Q: How can an antibody grip a helical surface crowded with glutamate and aspartate, whose charges are costly to pull out of water? That is the problem at this site on a plasmid mobilization protein from Salinibacter ruber.

Target: MAKKDQQLTVRVSEEEKREIERRAGAAGRSVSRYLAEAGLSDDGQMEEEKRAELMEELGDILEELQAIGTNVNQIAYRLNARKPVPPEAVERAAEAVEQASDVVIEAIEEVA

Starting Fv: VH: QVQLQQSDAELVKPGASVKISCKASGYTFTSYKMHWAKQKPEQGLEWIGYINPRNGVTKYNEKFKGKATLTADKSSSTAYMQLNSLTSEDSAVYFCKRGLYKHWGQGTTLTVSS VL: DIQMTQSPASLSVSVGETVTITCRASENVRIYLAWYQQKQGKSPQLLVYALKLLADGVPSRFSGSGSGTQYSLKINSLQSEDFGSYYCQHSYLTPFTFGGGTRLEIK

This is the structural model for those sequences.
Amino acid sequence: MAKKDQQLTVRVSEEEKREIERRAGAAGRSVSRYLAEAGLSDDGQMEEEKRAELMEELGDILEELQAIGTNVNQIAYRLNARKPVPPEAVERAAEAVEQASDVVIEAIEEVA
Amino acid sequence: QVQLQQSDAELVKPGASVKISCKASGYTFTSYKMHWAKQKPEQGLEWIGYINPRNGVTKYNEKFKGKATLTADKSSSTAYMQLNSLTSEDSAVYFCKRGLYKHWGQGTTLTVSS
Amino acid sequence: DIQMTQSPASLSVSVGETVTITCRASENVRIYLAWYQQKQGKSPQLLVYALKLLADGVPSRFSGSGSGTQYSLKINSLQSEDFGSYYCQHSYLTPFTFGGGTRLEIK
């Protein structure tokens, strides 16, 4: 067995500390052993990786919505200034809204 | 349960037209676009187009304009694809798909033969 | 039209190996990328949507990634049930083209 000579330190709330202590006690483990086992489990690592991927993708979706907003604002600016707007720009903006909406709708259904 | 039930296989002669149906159930039909794809035996998939059942708006792959016509009937929750002026190049399996990702019909095999 | 170039066209590998299938797009398709698995005679089944998100019920040995115009599907520790064909598809700008497909065969 590898020598246990390394240390990890975490800050938790008082409520979190009590719940971790309760779970470790129920499992017949020290808090240190319980946290090490939970952190090393495939289920624990897998869930955190899935969550991180989802959060990154939500950030990417937000970037798409912000880019759409910028394009729409540029169209509005040109119209307010009585400047021509290419029909293709209007069509592209409308299509982008629909595509981003479709992604969000499908993502919601997948996690539901 | 989302289900997309397509019409049965068709055997037709060159020059004819065919109308493939895709009956949707288990969700609100007008909330998702219905897409269509073509797959020739042992070949890849080609996107044909979509219809938005809410308003009837369609988009087509330019390759299929004039070949395919997409319609939808809200009252029966059924999408249709009509293929015109059939040739042997139209022999394929055709799929409907709800929205962008998950739900596909079972496919309809079209055979165009003299 | 945005072209999707998928490689390899076919691949023969052993159970337990790690496989990477690649799609190259002619322009950046951002998050609008999906991966499908298709068994002989069946409809395609979703594996990955919105670039990186794993569809419900898909084993964690599958993962999607992308950088610039190159997108990948990775299968860790290949299982015998993973044989079949794989396709990418973008949904950025119409037409929503598919990659040419990859036939994955188990040695």
């Amino acid at each position: 067995m590898a020598k246990k000579d390394q240390q990890l330190t975490v800050r938790v709330s008082e409520e979190e500390k009590r719940e971790i202590e309760r779970r470790a006690g129920a499992a017949g483990r020290s808090v240190s052993r319980y946290l090490a086992e939970a952190g090393l489990s495939d289920d624990g690592q897998m869930e955190e990786e899935k969550r991180a991927e989802l959060m990154e993708e939500l950030g990417d979706i937000l970037e798409e919505l912000q880019a759409i907003g910028t394009n729409v604002n540029q169209i509005a600016y040109r119209l307010n200034a009585r400047k021509p707007v290419p029909p293709e720009a209007v069509e592209r903006a409308a299509e982008a809204v629909e595509q981003a909406s479709d992604v969000v709708i499908e993502a919601i259904e997948e996690v539901a | 349960q989302v289900q997309l039930q397509q019409s049965d296989a068709e055997l037709v002669k060159p020059g004819a037209s065919v109308k493939i149906s895709c009956k949707a159930s288990g969700y609100t039909f007008t909330s998702y676009k219905m897409h269509w794809a073509k797959q020739k035996p042992e070949q890849g998939l080609e996107w044909i187009g979509y219809i938005n059942p809410r308003n009837g708006v369609t988009k087509y792959n330019e390759k299929f304009k004039g070949k395919a016509t997409l319609t939808a009937d809200k009252s029966s929750s059924t999408a249709y694809m009509q293929l015109n002026s059939l040739t042997s190049e139209d022999s394929a399996v055709y799929f409907c798909k709800r929205g962008l990702y998950k739900h596909w019909g079972q496919g309809t095999t079209l055979t165009v033969s003299s | 039209d945005i072209q999707m170039t998928q490689s390899p066209a076919s691949l023969s590998v052993s159970v337990g190996e790690t496989v990477t299938i690649t799609c190259r797009a002619s322009e950046n398709v951002r998050i609008y990328l999906a991966w499908y698995q298709q068994k002989q005679g069946k409809s395609p089944q979703l594996l990955v949507y919105a670039l990186k998100l794993l569809a419900d019920g898909v084993p964690s040995r599958f993962s999607g990634s992308g950088s610039g115009t190159q997108y990948s599907l990775k299968i860790n520790s290949l299982q015998s049930e993973d044989f079949g064909s794989y396709y990418c598809q973008h949904s950025y700008l119409t037409p929503f083209t598919f990659g040419g497909g990859t036939r994955l065969e188990i040695k």

A: Every structure and binding outcome here is predicted rather than measured. Numbering is sequential along each chain; binder residues carry VH or VL, and the rest are the target's.

Q: The first step combines VH Y50W, VH K59L and VL A55I, whose original residues graze E98, E95 and E110, respectively. Would it help or hurt?

A: Neither, by prediction, so the start remains the running best. VL I55 rests against E110, VH W50 still grazes E98, and VH L59 has no lasting contact.

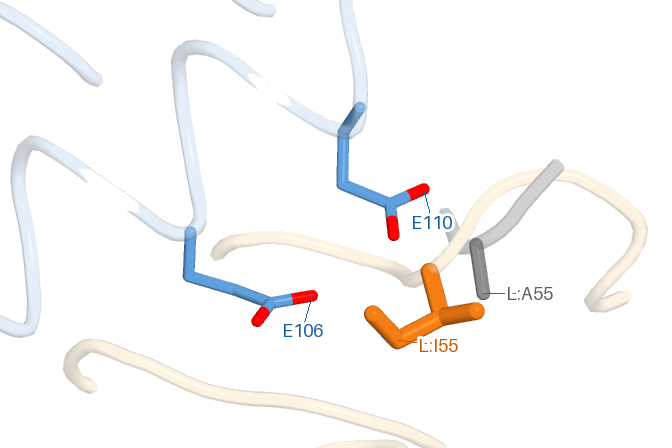
VL A55I beside E106 and E110, with the old side chain gray, the new one orange and target residues blue. Each close-up shows one of several predicted models, with close polar atoms joined by dashes; the discussion ignores those that don't recur across predictions.

Q: Framework residue VL Y49 lies against A107 and E110. Should I expect VL Y49L to boost binding?

A: Yes, a boost is predicted, and it joins the running best. Leucine keeps both contacts, while VH Y101 gains contact with V103 and a backbone hydrogen bond to E106. The smaller side chain may let CDR-H3 settle closer.

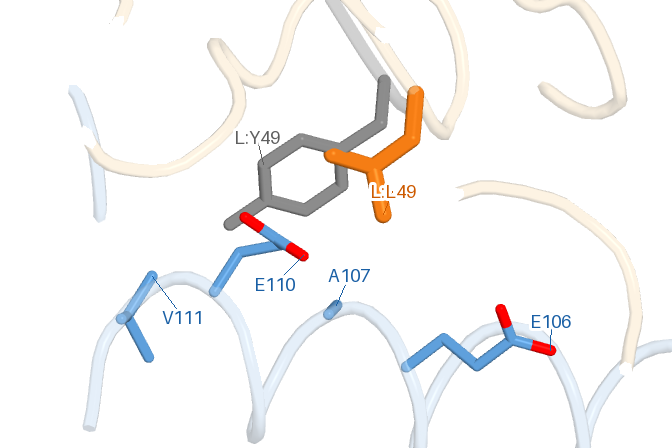
VL Y49L beside E106, A107, E110 and V111.

Q: VH L100 touches D102 and V103, VH Y101 touches V103 and E106, and both backbones bond to E106. VL Y92 grazes Q99. Would VH L100H, VH Y101H and VL Y92G make binding worse or better?

A: Worse, as modelled, so they are dropped. The histidines add hydrogen bonds to Q99, D102 and E106, but both lose V103. Lost hydrophobic contact may matter, though no replacement is isolated.

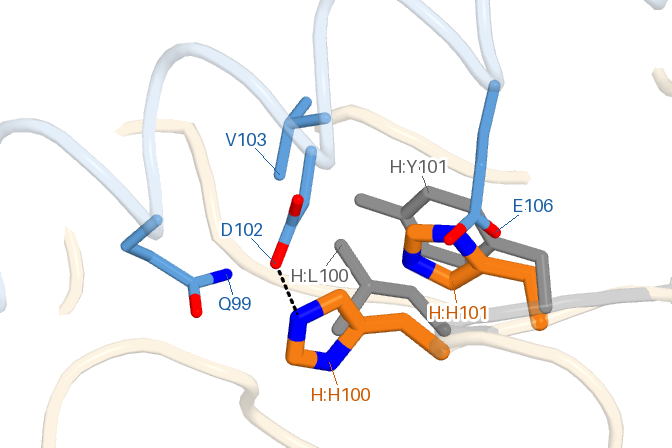
VH L100H and VH Y101H near Q99, D102, V103 and E106, with the old binder overlaid on the new pose.

Q: From those same contacts, with VL F96 against Q99, are VH L100N, VL Y92I and VL F96H together beneficial, detrimental or neutral?

A: Neutral in prediction, and not kept. VH N100 trades packing for hydrogen bonds to Q99 and E106, VL H96 only brushes Q99, and VL I92 has no stable partner. Gains and losses may cancel.

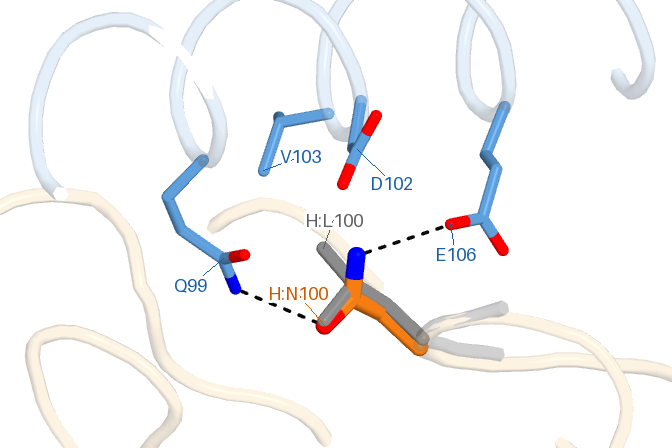
VH L100N among Q99, D102, V103 and E106.

Q: VH K102 pairs with E110, VL R30 pairs with E64, and VL L49 touches A107 and E110. What is the expected effect of VH K102R, VL R30N and VL L49Y?

A: They are expected to diminish binding and are discarded. VH R102 keeps its salt bridge, VL N30 loses one, and VH Y101 gives up its recent gains. The lost charge and restored tyrosine are both plausible causes.

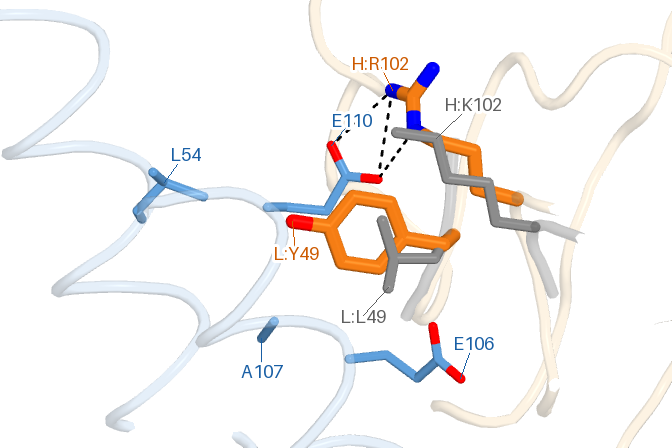
VL L49Y and VH K102R near L54, E106, A107 and E110.

Q: Would VH L100I alone, changing the leucine against D102 and V103, help or hurt?

A: Neither, in the model, so leucine stays. Isoleucine keeps both contacts and the backbone bond to E106, suggesting either shape fits.

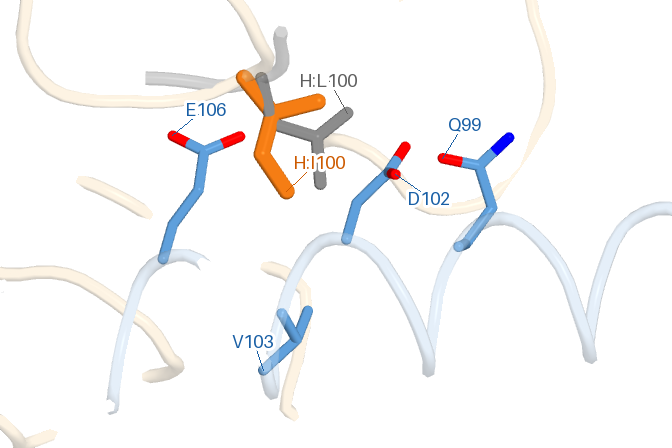
VH L100I among Q99, D102, V103 and E106.

Q: VL K52, in CDR-L2, touches E57 and pairs with D60. Should I expect a boost from VL K52R?

A: Yes, one is predicted, and arginine is carried forward. It bridges to both E56 and D60 and hydrogen-bonds to the E56 backbone. Its broad guanidinium group probably serves clustered acids better than lysine's single amine.

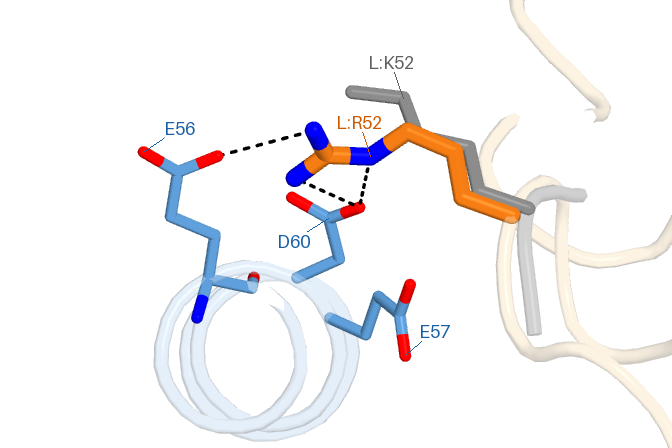
VL K52R beside E56, E57 and D60.

Q: With that arginine engaging E56 and D60, would VL R52Y make binding worse or better?

A: Worse, by prediction, so arginine stays. Tyrosine lies against E56 and E57 and hydrogen-bonds to D60, but apparently cannot make up for the salt bridges.

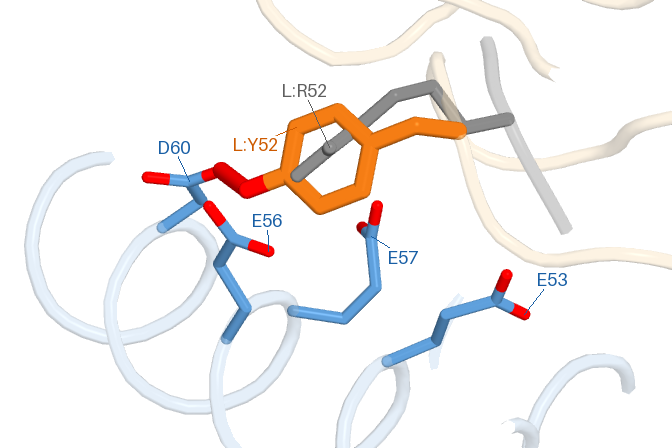
VL R52Y beside E53, E56, E57 and D60.

Q: VH Y101 touches V103 and E106, VL A50 touches I61, and VL Y92 now lacks a consistent partner. Which label fits VH Y101F, VL A50G and VL Y92K together: beneficial, detrimental or neutral?

A: Beneficial, as computed, and all three enter the running best. VH F101 preserves the tyrosine's contacts, VL G50 grazes E57, and VL K92 brushes E64 and Q99. VL R30 shifts from E64 to E63 and the D60 backbone. Extra room or positive charge may help, but the credit cannot be divided.

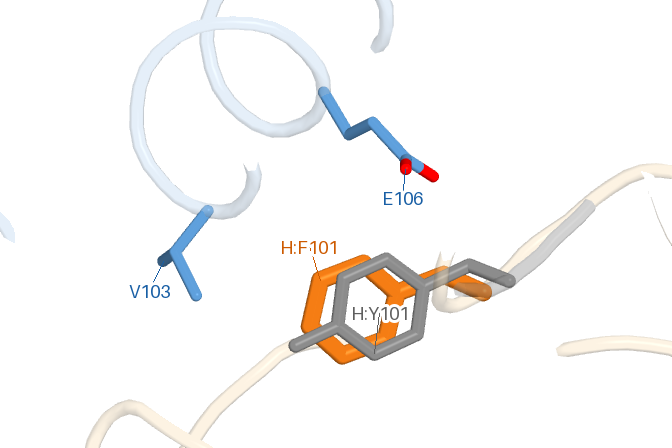
VH Y101F beside V103 and E106.

Q: VH Y32, in CDR-H1, rests on I105 and E109 and hydrogen-bonds to the latter. What effect is expected from VH Y32E?

A: Diminished binding is expected, so tyrosine stays. Glutamate loses those contacts and sits near E106 and E109, which probably repel it.

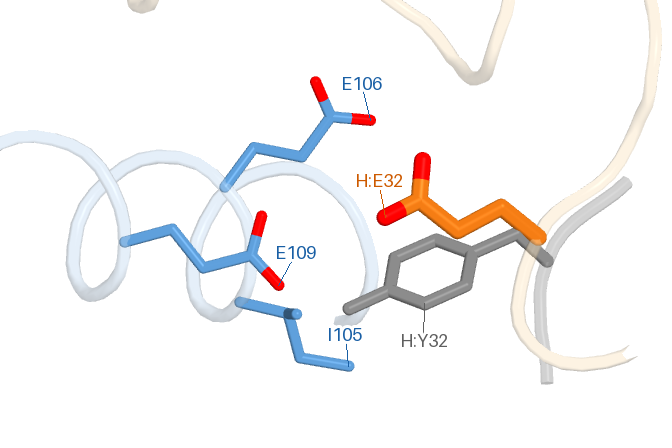
VH Y32E beside I105, E106 and E109.

Q: VL A55 only skims E110. Would VL A55H help or hurt?

A: Neither, the prediction says, and alanine remains. Histidine touches and hydrogen-bonds to E110, but contacts elsewhere are both gained and lost, perhaps evening things out.

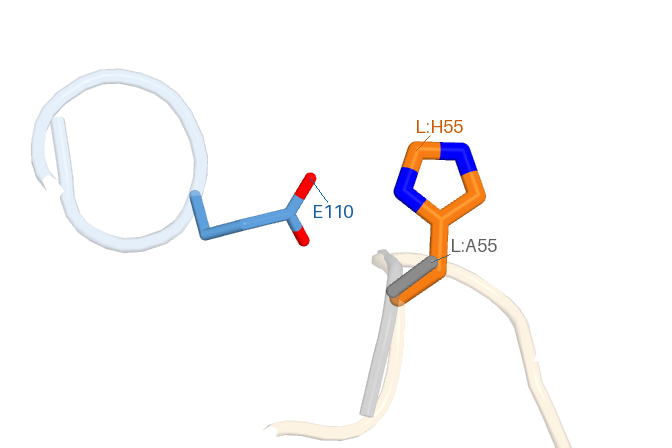
VL A55H beside E110.

Q: VL F96, in CDR-L3, leans on Q99. Should VL F96Y boost binding?

A: No, expect no change, and phenylalanine stays. Tyrosine hydrogen-bonds to Q99, which may merely replace a bond to water.

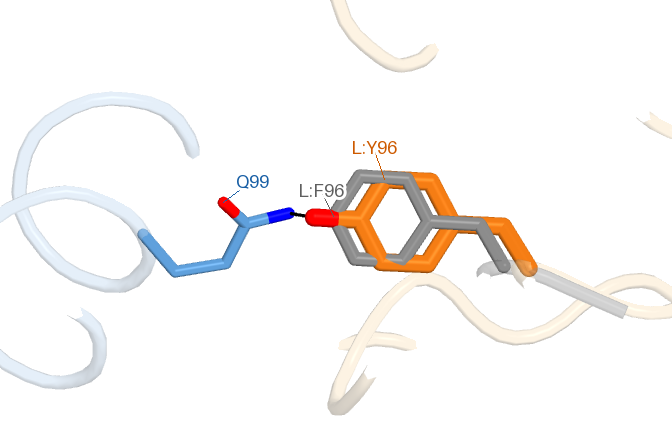
VL F96Y beside Q99.

Q: VL G50 hardly reaches E57. Would VL G50S make binding worse or better?

A: Worse, as modelled, so glycine is retained. Serine hydrogen-bonds to E57, but VL I31 loses V103. A polar side chain here may disturb neighboring packing.

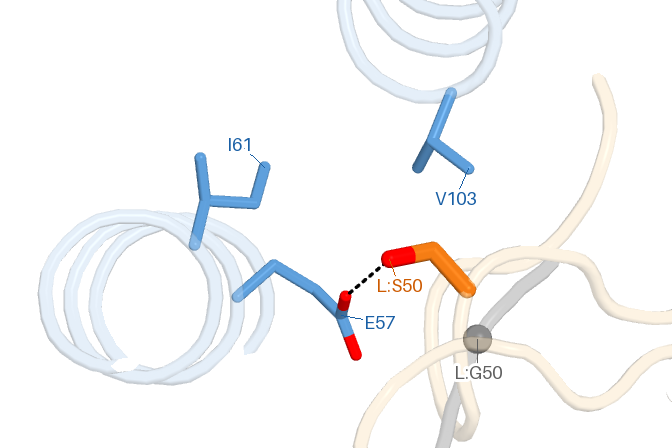
VL G50S near E57, I61 and V103.

Q: VL R52 now touches E53 and bridges to E56, E57 and D60. Is VL R52K beneficial, detrimental or neutral?

A: Detrimental in prediction, and not adopted. Lysine holds only E56, suggesting that arginine's reach and geometry matter beyond its charge.

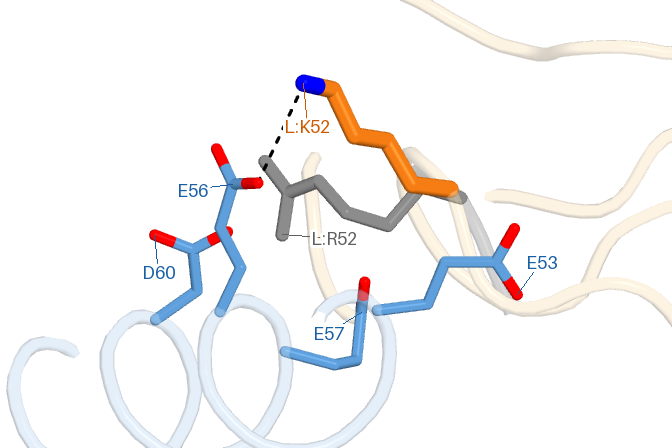
VL R52K beside E53, E56, E57 and D60.

Q: VL L51 bonds to E57 through its backbone. What is the expected effect of VL L51F?

A: It is expected to weaken binding, so leucine remains. Phenylalanine meets D60 but loses that bond, and VL R52 loses its hold on E53 and the E56 backbone. The ring may displace the loop.

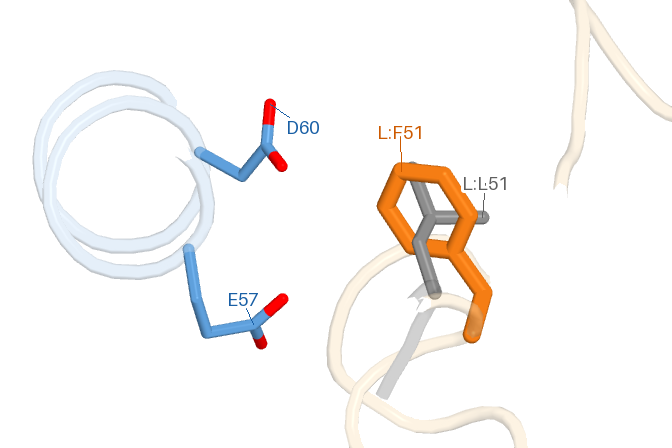
VL L51F beside E57 and D60.

Q: VH K33 forms salt bridges with E98 and D102. Would VH K33R help or hurt?

A: Neither, as computed, and lysine stays. Arginine keeps both bridges and adds a hydrogen bond to Q99. Lysine may already satisfy this pair of acids.

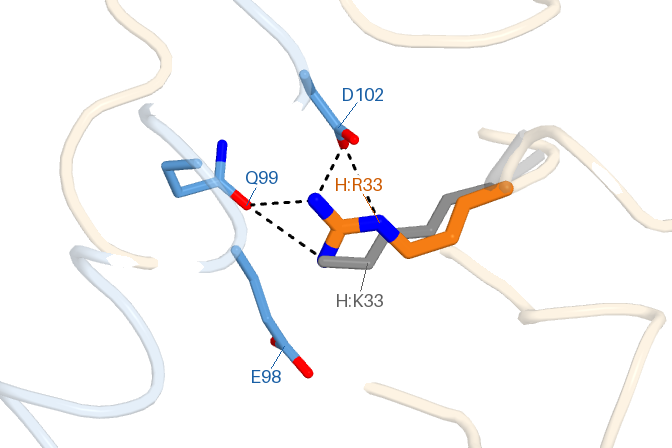
VH K33R beside E98, Q99 and D102.

Q: VL R52 holds its acid cluster, VL L53 touches L54, A107 and V111, and the VL S91 backbone bonds to Q99. Should I expect a boost from VL R52I, VL L53N and VL S91Q?

A: No, expect a large decline, leaving the running best unchanged. VL I52 merely grazes E56, VL N53 swaps hydrophobic packing for a hydrogen bond to E57, and VL Q91 keeps the backbone bond. VH F101 also loses V103 and its bond to E106. Losing salt bridges and nonpolar contacts together is the likely cause.

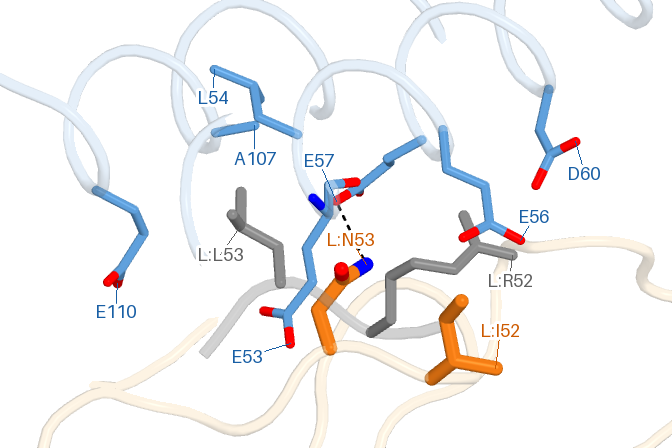
VL R52I and VL L53N near E53, L54, E56, E57, D60, A107 and E110.

Q: Which design comes out best overall?

A: The one carrying VH Y101F with VL Y49L, A50G, K52R and Y92K. It is predicted to bind far better than the start, with moderate confidence in the modelled interface.

Final Fv: VH: QVQLQQSDAELVKPGASVKISCKASGYTFTSYKMHWAKQKPEQGLEWIGYINPRNGVTKYNEKFKGKATLTADKSSSTAYMQLNSLTSEDSAVYFCKRGLFKHWGQGTTLTVSS VL: DIQMTQSPASLSVSVGETVTITCRASENVRIYLAWYQQKQGKSPQLLVLGLRLLADGVPSRFSGSGSGTQYSLKINSLQSEDFGSYYCQHSKLTPFTFGGGTRLEIK

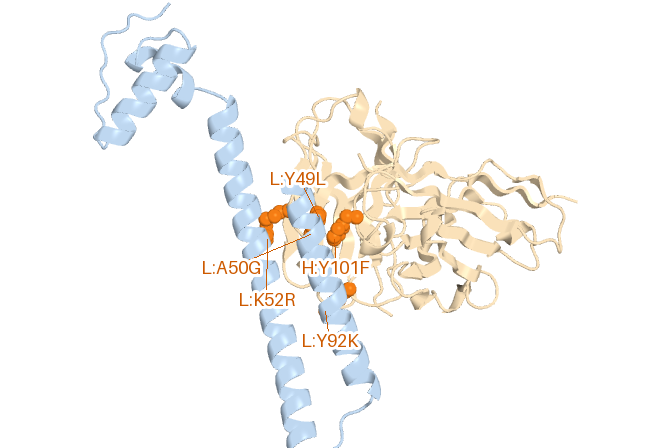
The final complex, with the target pale blue, the binder pale orange and side chains that differ from the start as orange spheres.

Q: What does this target want from a binder?

A: The predictions favor positive charges placed against its acids, most clearly arginine at VL 52, facing E56, E57 and D60. VH K33, VH R98, VH K102 and VL R30 supply further salt bridges, and arginine serves about equally at VH 33.

They also favor covering the nonpolar residues between those acids: leucine or isoleucine at VH 100 and an aromatic ring at VH 101 over V103, tyrosine at VH 32 over I105, and leucines at VL 49 and VL 53 around A107. VL I31 and VL Y32 span E64 and V103, though neither is varied.

They disfavor an acid at VH 32, serine in place of VL G50, a bulky ring at VL 51, and giving up the arginine at VL 52. An extra hydrogen bond alone is no reliable route to better predicted binding.